The target is phosphinothricin N-acetyltransferase: MDTGFATFEKVVPSFEVWDASHLAVGRLVAVNGETILGWAALSPVSSRCVYGGVAEVSVYIGQGNRGQGVGKMLMQQLIFESEKAGLWTLQSGIFPENEGSVELHLKMGFRFIGKRERVGKRDNVWKDNLLFERRSTVVGVD

The starting design is a 74-residue minibinder: MIKVLNLSGFKSVEEIKLPDGKIRIIYNKETEDGIIKQYILDFKVFDDNSLELLRAYINIVDKGKIVKKSKKLQ

Computed backbone of the complex, before any changes:
């Protein structure tokens, strides 16, 4: 019989595959000619395989380049690349004072999950973090 | 004209370890005239493998020497 046998059902993590995929997936720059205007990337949020399809978004728009649709263009492509790579959820943590990023994420279909109070510390200043999330409607829907 | 480039598709990628837990990733793309565009991204690397972009710029390389550097993204 199987007394004590259930402990051998260890899940072999696929985090190496996910880590390699994230390094190869979603590395984007927005350019105008020979000038980089912005950058976007995806990073893993957990080494646990049950969360292997979840990634965190990083988006940077140069200060003088805002208001030209750069953020939307980067996010549209990032979402496309994420779904092509099998990611089913994107997350972002945004400082509340970054109103432009908040507006961009909402425009791109992220929903506000909640405010994490004083979870970060930068230069001896406690920082709140607004958590946003987008669940793909095409990946992992079965 | 603004466009988005997928750096993951570049065939030539160099990684250089910099001081103080930083890395430089260089994506090389050869254009039609044998000119190489280098897309340079410097990151700080954290223990959870997350990255923070420190600077980004483009070098134009002709016949092995840099002939132009773009304005750096801050």
């Amino acid at each position: 019989m199987d007394t004590g046998f259930a402990t051998f059902e260890k899940v072999v993590p696929s985090f190496e595959v996910w880590d390699a995929s994230h390094l190869a997936v979603g590395r984007l720059v927005a350019v105008n000619g020979e000038t980089i205007l912005g950058w976007a990337a995806l990073s893993p949020v957990s080494s646990r395989c049950v969360y292997g399809g979840v990634a965190e978004v990083s988006v940077y728009i140069g200060q003088g380049n805002r208001g030209q649709g750069v953020g939307k263009m980067l996010m549209q492509q990032l979402i496309f690349e994420s779904e092509k790579a099998g990611l089913w959820t994107l997350q972002s943590g945004i400082f509340p004072e970054n109103e432009g990023s908040v507006e961009l994420h909402l425009k791109m279909g992220f929903r506000f999950i909640g405010k994490r109070e004083r979870v970060g510390k930068r230069d001896n200043v406690w920082k709140d973090n607004l958590l946003f999330e987008r669940r793909s409607t095409v990946v992992g829907v079965d | 004209m603004i466009k988005v480039l997928n750096l993951s598709g570049f065939k030539s990628v160099e990684e250089i370890k910099l001081p103080d837990g930083k890395i430089r990733i260089i994506y090389n793309k050869e254009t039609e005239d044998g000119i190489i565009k280098q897309y340079i991204l410097d990151f700080k690397v954290f223990d959870d493998n997350s990255l923070e972009l420190l600077r980004a710029y483009i070098n134009i390389v002709d016949k092995g020497k840099i002939v132009k550097k773009s304005k750096k993204l801050q």

The binder's first strand and adjoining loop pair with the target's backbone at R27, V29 and V31, placing binder V4 among target L28, M73, L74 and Q77. Later binder strands cover target E34, I36, W39 and Y60. All structures here, and the effects of all changes, come from computational prediction rather than measurement.

What does I58→L do in the binder's fifth strand?

Predicted affinity decreases. Isoleucine rests against target E34 and I36, whereas leucine finds no stable contact and the binder sits differently. The two are the same size, so the position of the branch probably matters. The starting sequence remains the working design.

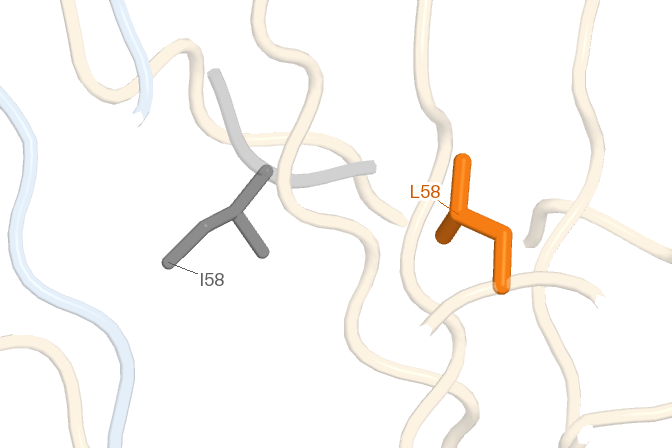
I58→L, with the old binder overlaid on the new pose, the old side chain gray and the new orange; target residues, blue in close-ups, are too distant to be drawn here. Dashes in these pictures mark polar contacts in a single prediction; some don't hold up in repeat predictions, and the text doesn't count them.

How does the binder fare with N6→K/Y27→F/Y39→F?

Predicted affinity is lower, and the changes are dropped. In the first strand, K6 replaces a hydrogen bond to target E81 with a salt bridge, but nears the like charge of target K84. Both tyrosines only graze the target; now binder F27 meets target F15 and W39, and binder F39 meets target V29 and I36. Binder L5 and S8 lose contacts with target V29 and A24, respectively. Disturbance around the first strand may outweigh the gains, though no single change can be blamed.

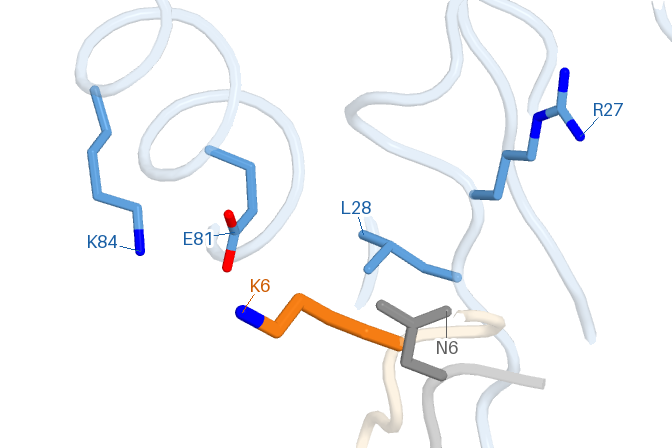
N6→K beside target R27, L28, E81 and K84.

What follows from F46→H, in the fourth strand?

Predicted affinity is about the same. Histidine reaches target R122 where phenylalanine has no consistent partner, but the contact apparently adds little. F46 stays.

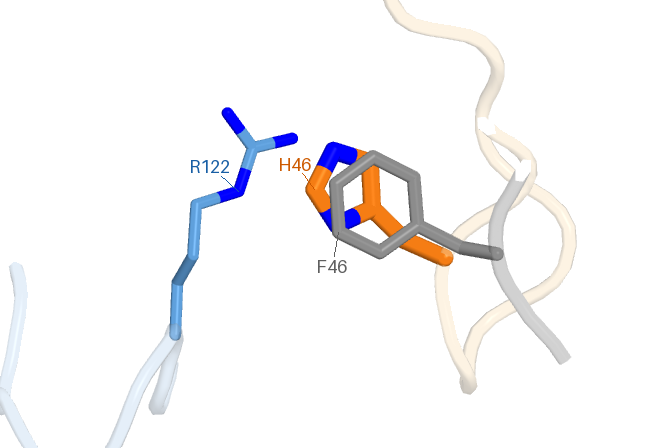
F46→H with target R122.

How does I2→L, in the binder's opening loop, compare?

Predicted affinity increases, and L2 enters the working design. Isoleucine touches target N32, L37 and M73; leucine lies against V70 and M73, both on a target helix. Its shape may suit that hydrophobic surface better.

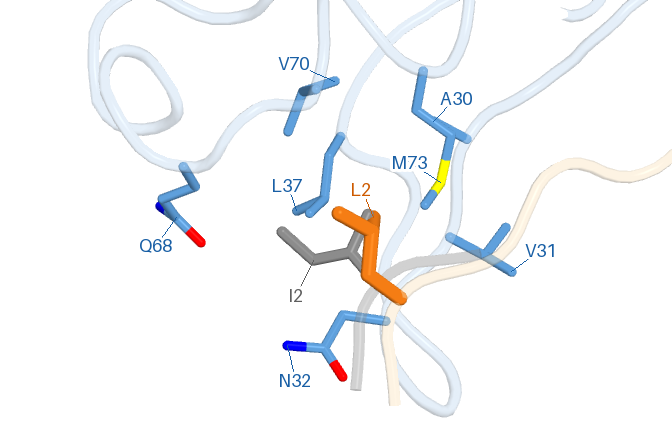
I2→L near target N32, L37, V70 and M73.

What is the effect of E15→Y/L51→F/E52→W?

Predicted affinity is higher, and all three carry forward. In the second strand, binder Y15 still touches target S14 and F15, adds W18, and hydrogen-bonds to the backbone of P13 instead of F15. In the fifth, F51 extends leucine's contact with target W18 to P13 and H22, while W52 trades a salt bridge with target R122 for packing against it. Binder I23 also gains target V12 and W18. Fuller coverage of this largely nonpolar patch is a plausible cause, but the round cannot divide the credit.

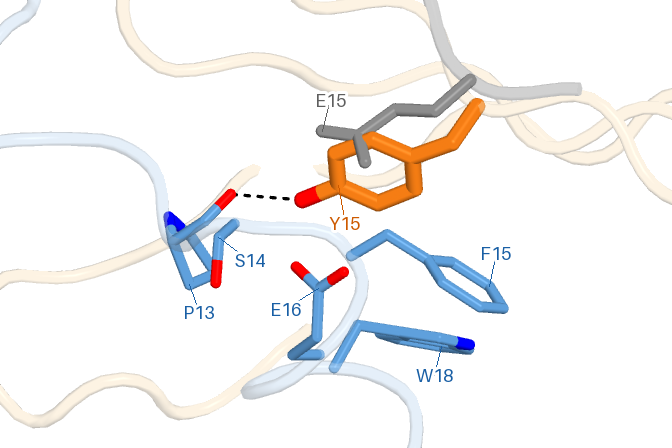
E15→Y alongside target P13, S14, F15 and W18.

Where does I25→V/F51→V leave the design?

Predicted affinity holds roughly level, so neither change is kept. Binder position 25, in the third strand, touches target W18 either way. V51 gives up the ring's contacts with target P13, W18 and H22, and makes a backbone hydrogen bond to target Y60. The ring at 51 therefore seems dispensable in this setting.

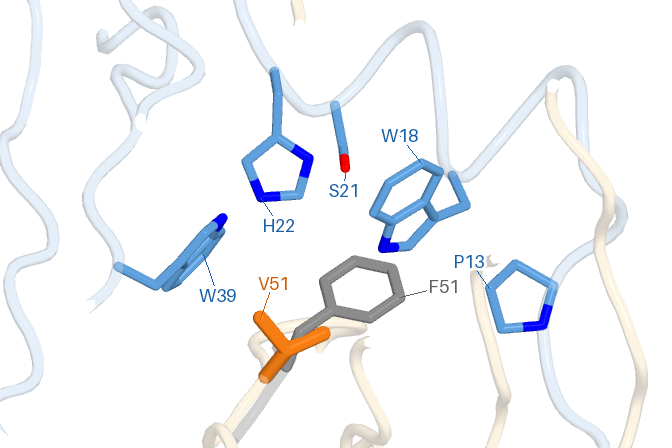
F51→V with target P13, W18, S21, H22 and W39.

What happens with L2→A/K3→R/Y15→F?

Predicted affinity decreases sharply, and the working design stands. The binder cannot be placed reliably, so its new contacts are unknown. Alanine may be too short to replace L2 against target V70 and M73, and phenylalanine lacks the hydroxyl with which binder Y15 can bond to target P13. Arginine could in principle retain K3's backbone pairing with target V31. None of these effects is isolated.

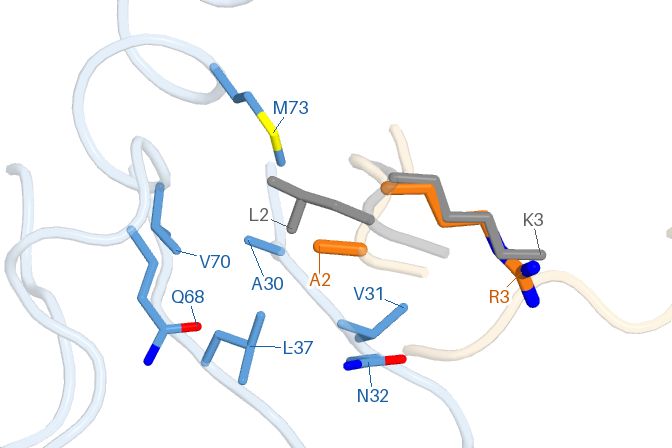
L2→A/K3→R near target V31, N32, V70 and M73.

How does the design respond to V4→L/L7→A?

Predicted affinity is far lower, and the pair is discarded. Again no trustworthy pose emerges. Leucine might crowd the space V4 fills among target L28, M73, L74 and Q77, while alanine would remove much of L7's contact with target R27 and V29. Either could unsettle the strand pairing.

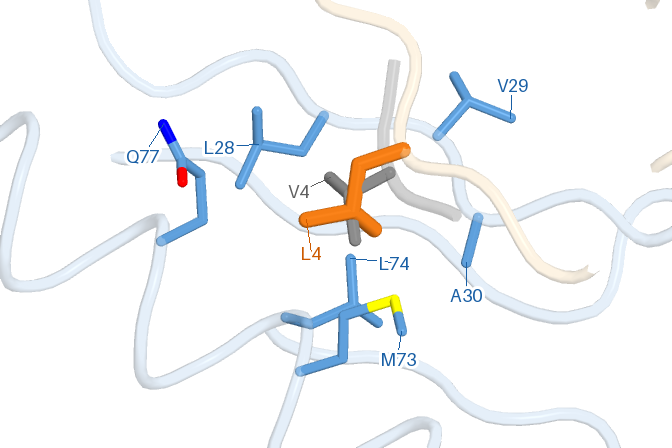
V4→L among target L28, M73, L74 and Q77.

What comes of Y15→Q/Q74→R?

Predicted affinity barely moves, and neither is adopted. Binder Q15 loses target W18 but still touches S14 and F15, bonding to the latter's backbone. The binder's terminal residue bonds to target Y60 through its own backbone, which arginine does equally well. Tyrosine thus appears not to be essential at 15.

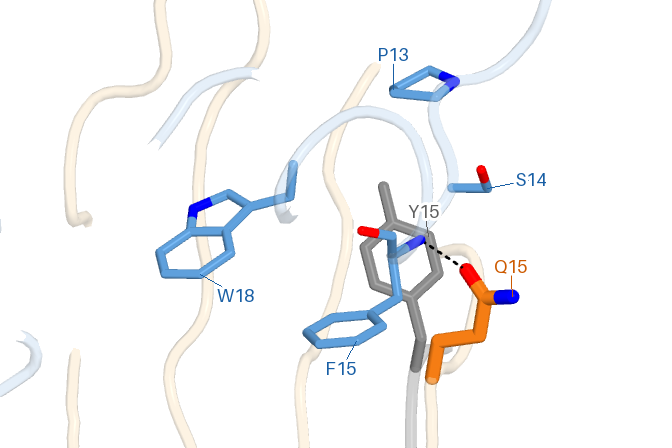
Y15→Q beside target P13, S14, F15 and W18.

What about K3→E/N6→D/V67→I?

There is little difference in predicted affinity, so the working design is unchanged. Despite its reversed charge, binder E3 keeps both backbone pairing and packing with target V31. D6 still touches target L28, but loses the hydrogen bond to E81 and sits near its negative charge. Binder position 67 has no lasting contact before or after. These charge changes seem tolerated together.

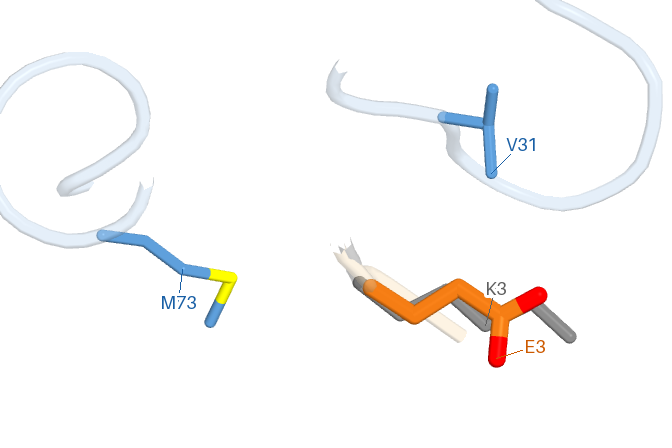
K3→E with target V31 and M73.

How does W52→E/L53→F play out in the fifth strand?

Predicted affinity increases, and both join the working design. Binder E52 restores the salt bridge to target R122. F53 touches target W39 and Y60, as leucine does, but offers these aromatic neighbours a broader, flat surface. Binder Y15 and N49 also gain packing against target P13. Either the charge pair or the ring could account for the increase.

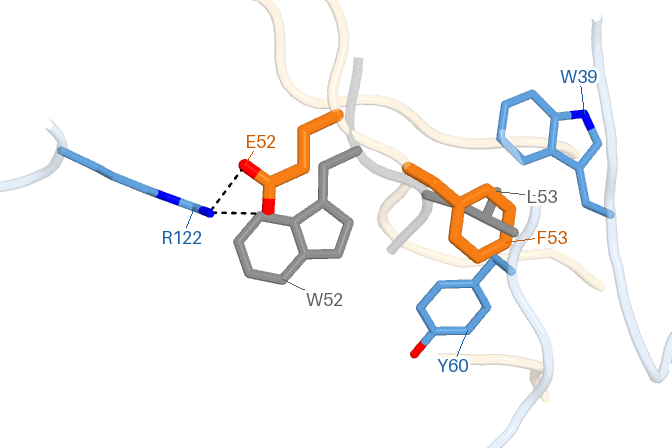
W52→E/L53→F with target W39, Y60 and R122.

What results from K17→P/L41→F?

Predicted affinity stays about where it is, and the pair is left out. Binder position 17 touches target V12 with either residue. In the fourth strand, F41 adds target V29 to its contact with W39, but the binder loses some packing on target P13 and W18. Gains and losses may cancel.

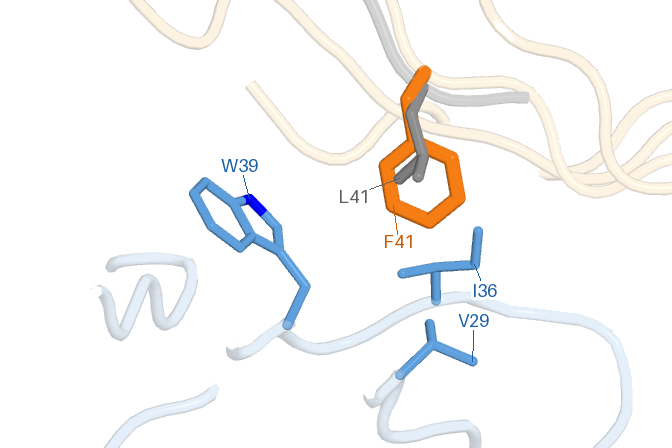
L41→F near target V29, I36 and W39.

How do things stand after V4→F/F53→I/L73→H?

Predicted affinity is much lower, and all three are dropped. With no dependable pose, only the old contacts offer clues. Phenylalanine may overfill V4's site, isoleucine removes the ring beside target W39 and Y60, and histidine brings polarity where binder L73 meets target I36, L37, G38 and Y60. Both rounds that enlarge V4 fare badly, although neither tests it alone.

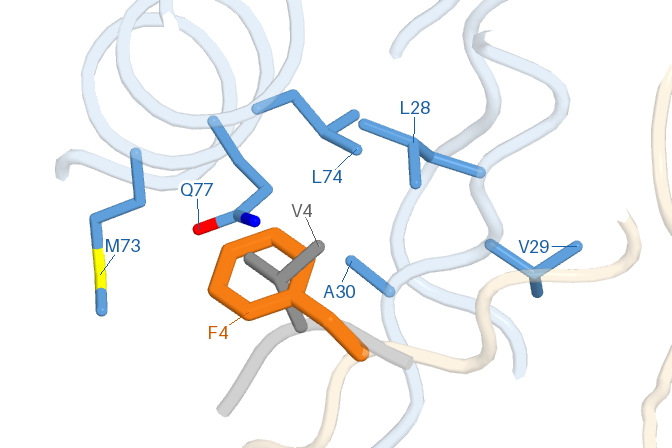
V4→F among target L28, M73, L74 and Q77.

What does N6→D do by itself?

It leaves predicted affinity essentially unchanged, and N6 is retained. Aspartate keeps the contact with target L28 while exchanging the hydrogen bond to target E81 for a nearby like charge. That bond appears to contribute little.

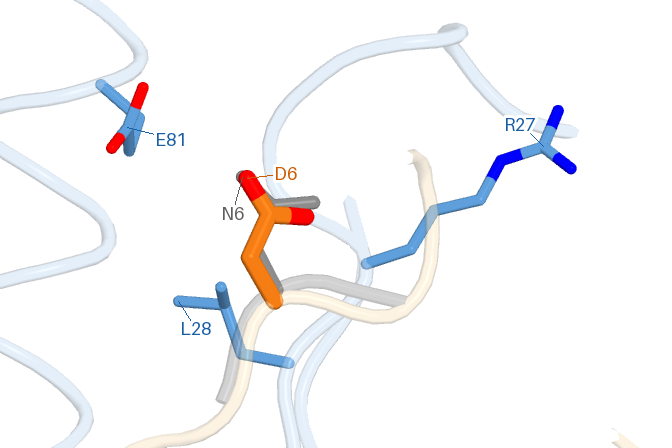
N6→D beside target R27, L28 and E81.

What is the outcome of M1→L/K3→Y/L7→E?

Predicted affinity decreases steeply, so the changes are set aside. The strand pairing slips by two residues: binder L1 takes over position 3's bond to target V31, and Y3 pairs with target V29. Binder V4 loses target M73 and L74. E7 lacks leucine's hold on target R27 and V29 and lands near the negative E81. The slip probably explains the decrease, but which change drives it is unresolved.

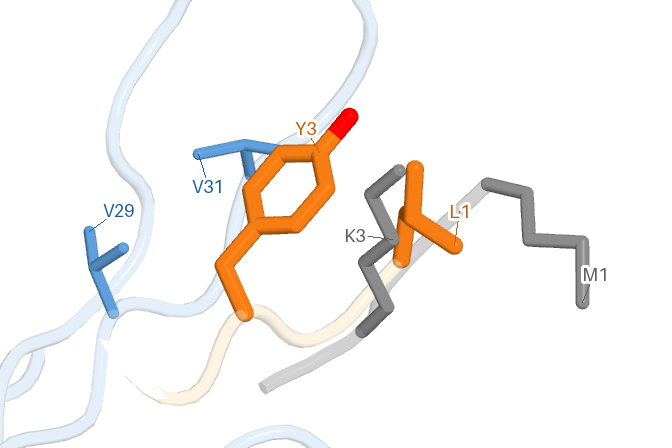
M1→L/K3→Y with target V29 and V31, the old binder overlaid on the new pose.

What does F53→I do on its own?

Predicted affinity is lower, and F53 stays. Isoleucine still touches target W39 and Y60, so the partners alone do not explain the result; a flat ring plausibly fits them better. This supports a role for F53 in the earlier increase. It also suggests that the larger decrease with V4→F/F53→I/L73→H involves at least one of the other two changes.

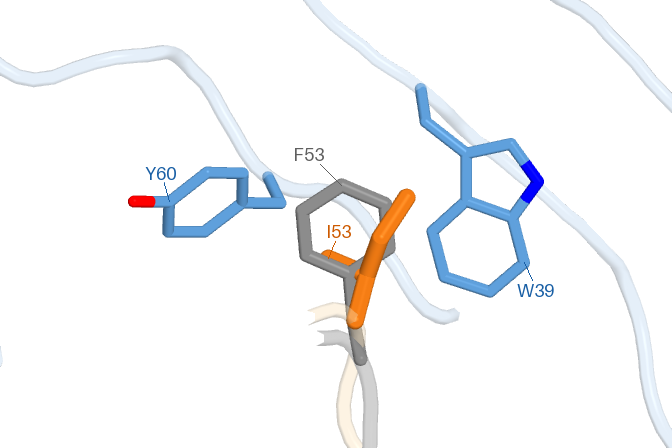
F53→I beside target W39 and Y60.

The best design overall carries I2→L/E15→Y/L51→F/L53→F, and its predicted affinity is far higher than the start's, with a confidently modelled interface: MLKVLNLSGFKSVEYIKLPDGKIRIIYNKETEDGIIKQYILDFKVFDDNSFEFLRAYINIVDKGKIVKKSKKLQ

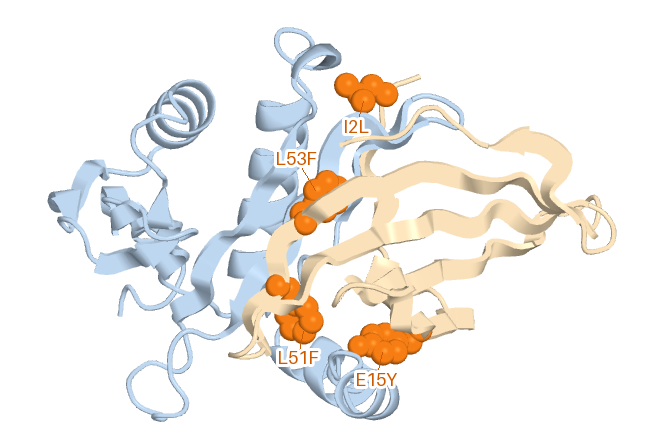
The final complex, with the target pale blue, the binder pale orange and the side chains that differ from the start as orange spheres.

The predictions favor a binder whose first strand pairs in register with target R27, V29 and V31, supported by well-fitted hydrophobic side chains. Leucine is preferred to isoleucine at binder position 2, against target V70 and M73. V4 and L7 are worth preserving, though that evidence comes from combined changes. Binder positions 3 and 6 can accept acidic residues.

Across the sheet, the predictions favor phenylalanine at binder position 53 against target W39 and Y60, and isoleucine at 58 against target E34 and I36, with glutamate at 52 a suitable partner for target R122. Covering the target patch from V12 to W18 also appears useful, although neither binder Y15 nor F51 seems individually required. They argue against leucine at 58, isoleucine at 53, and combinations that enlarge V4 or strip the hydrophobic bulk from L2 or L7.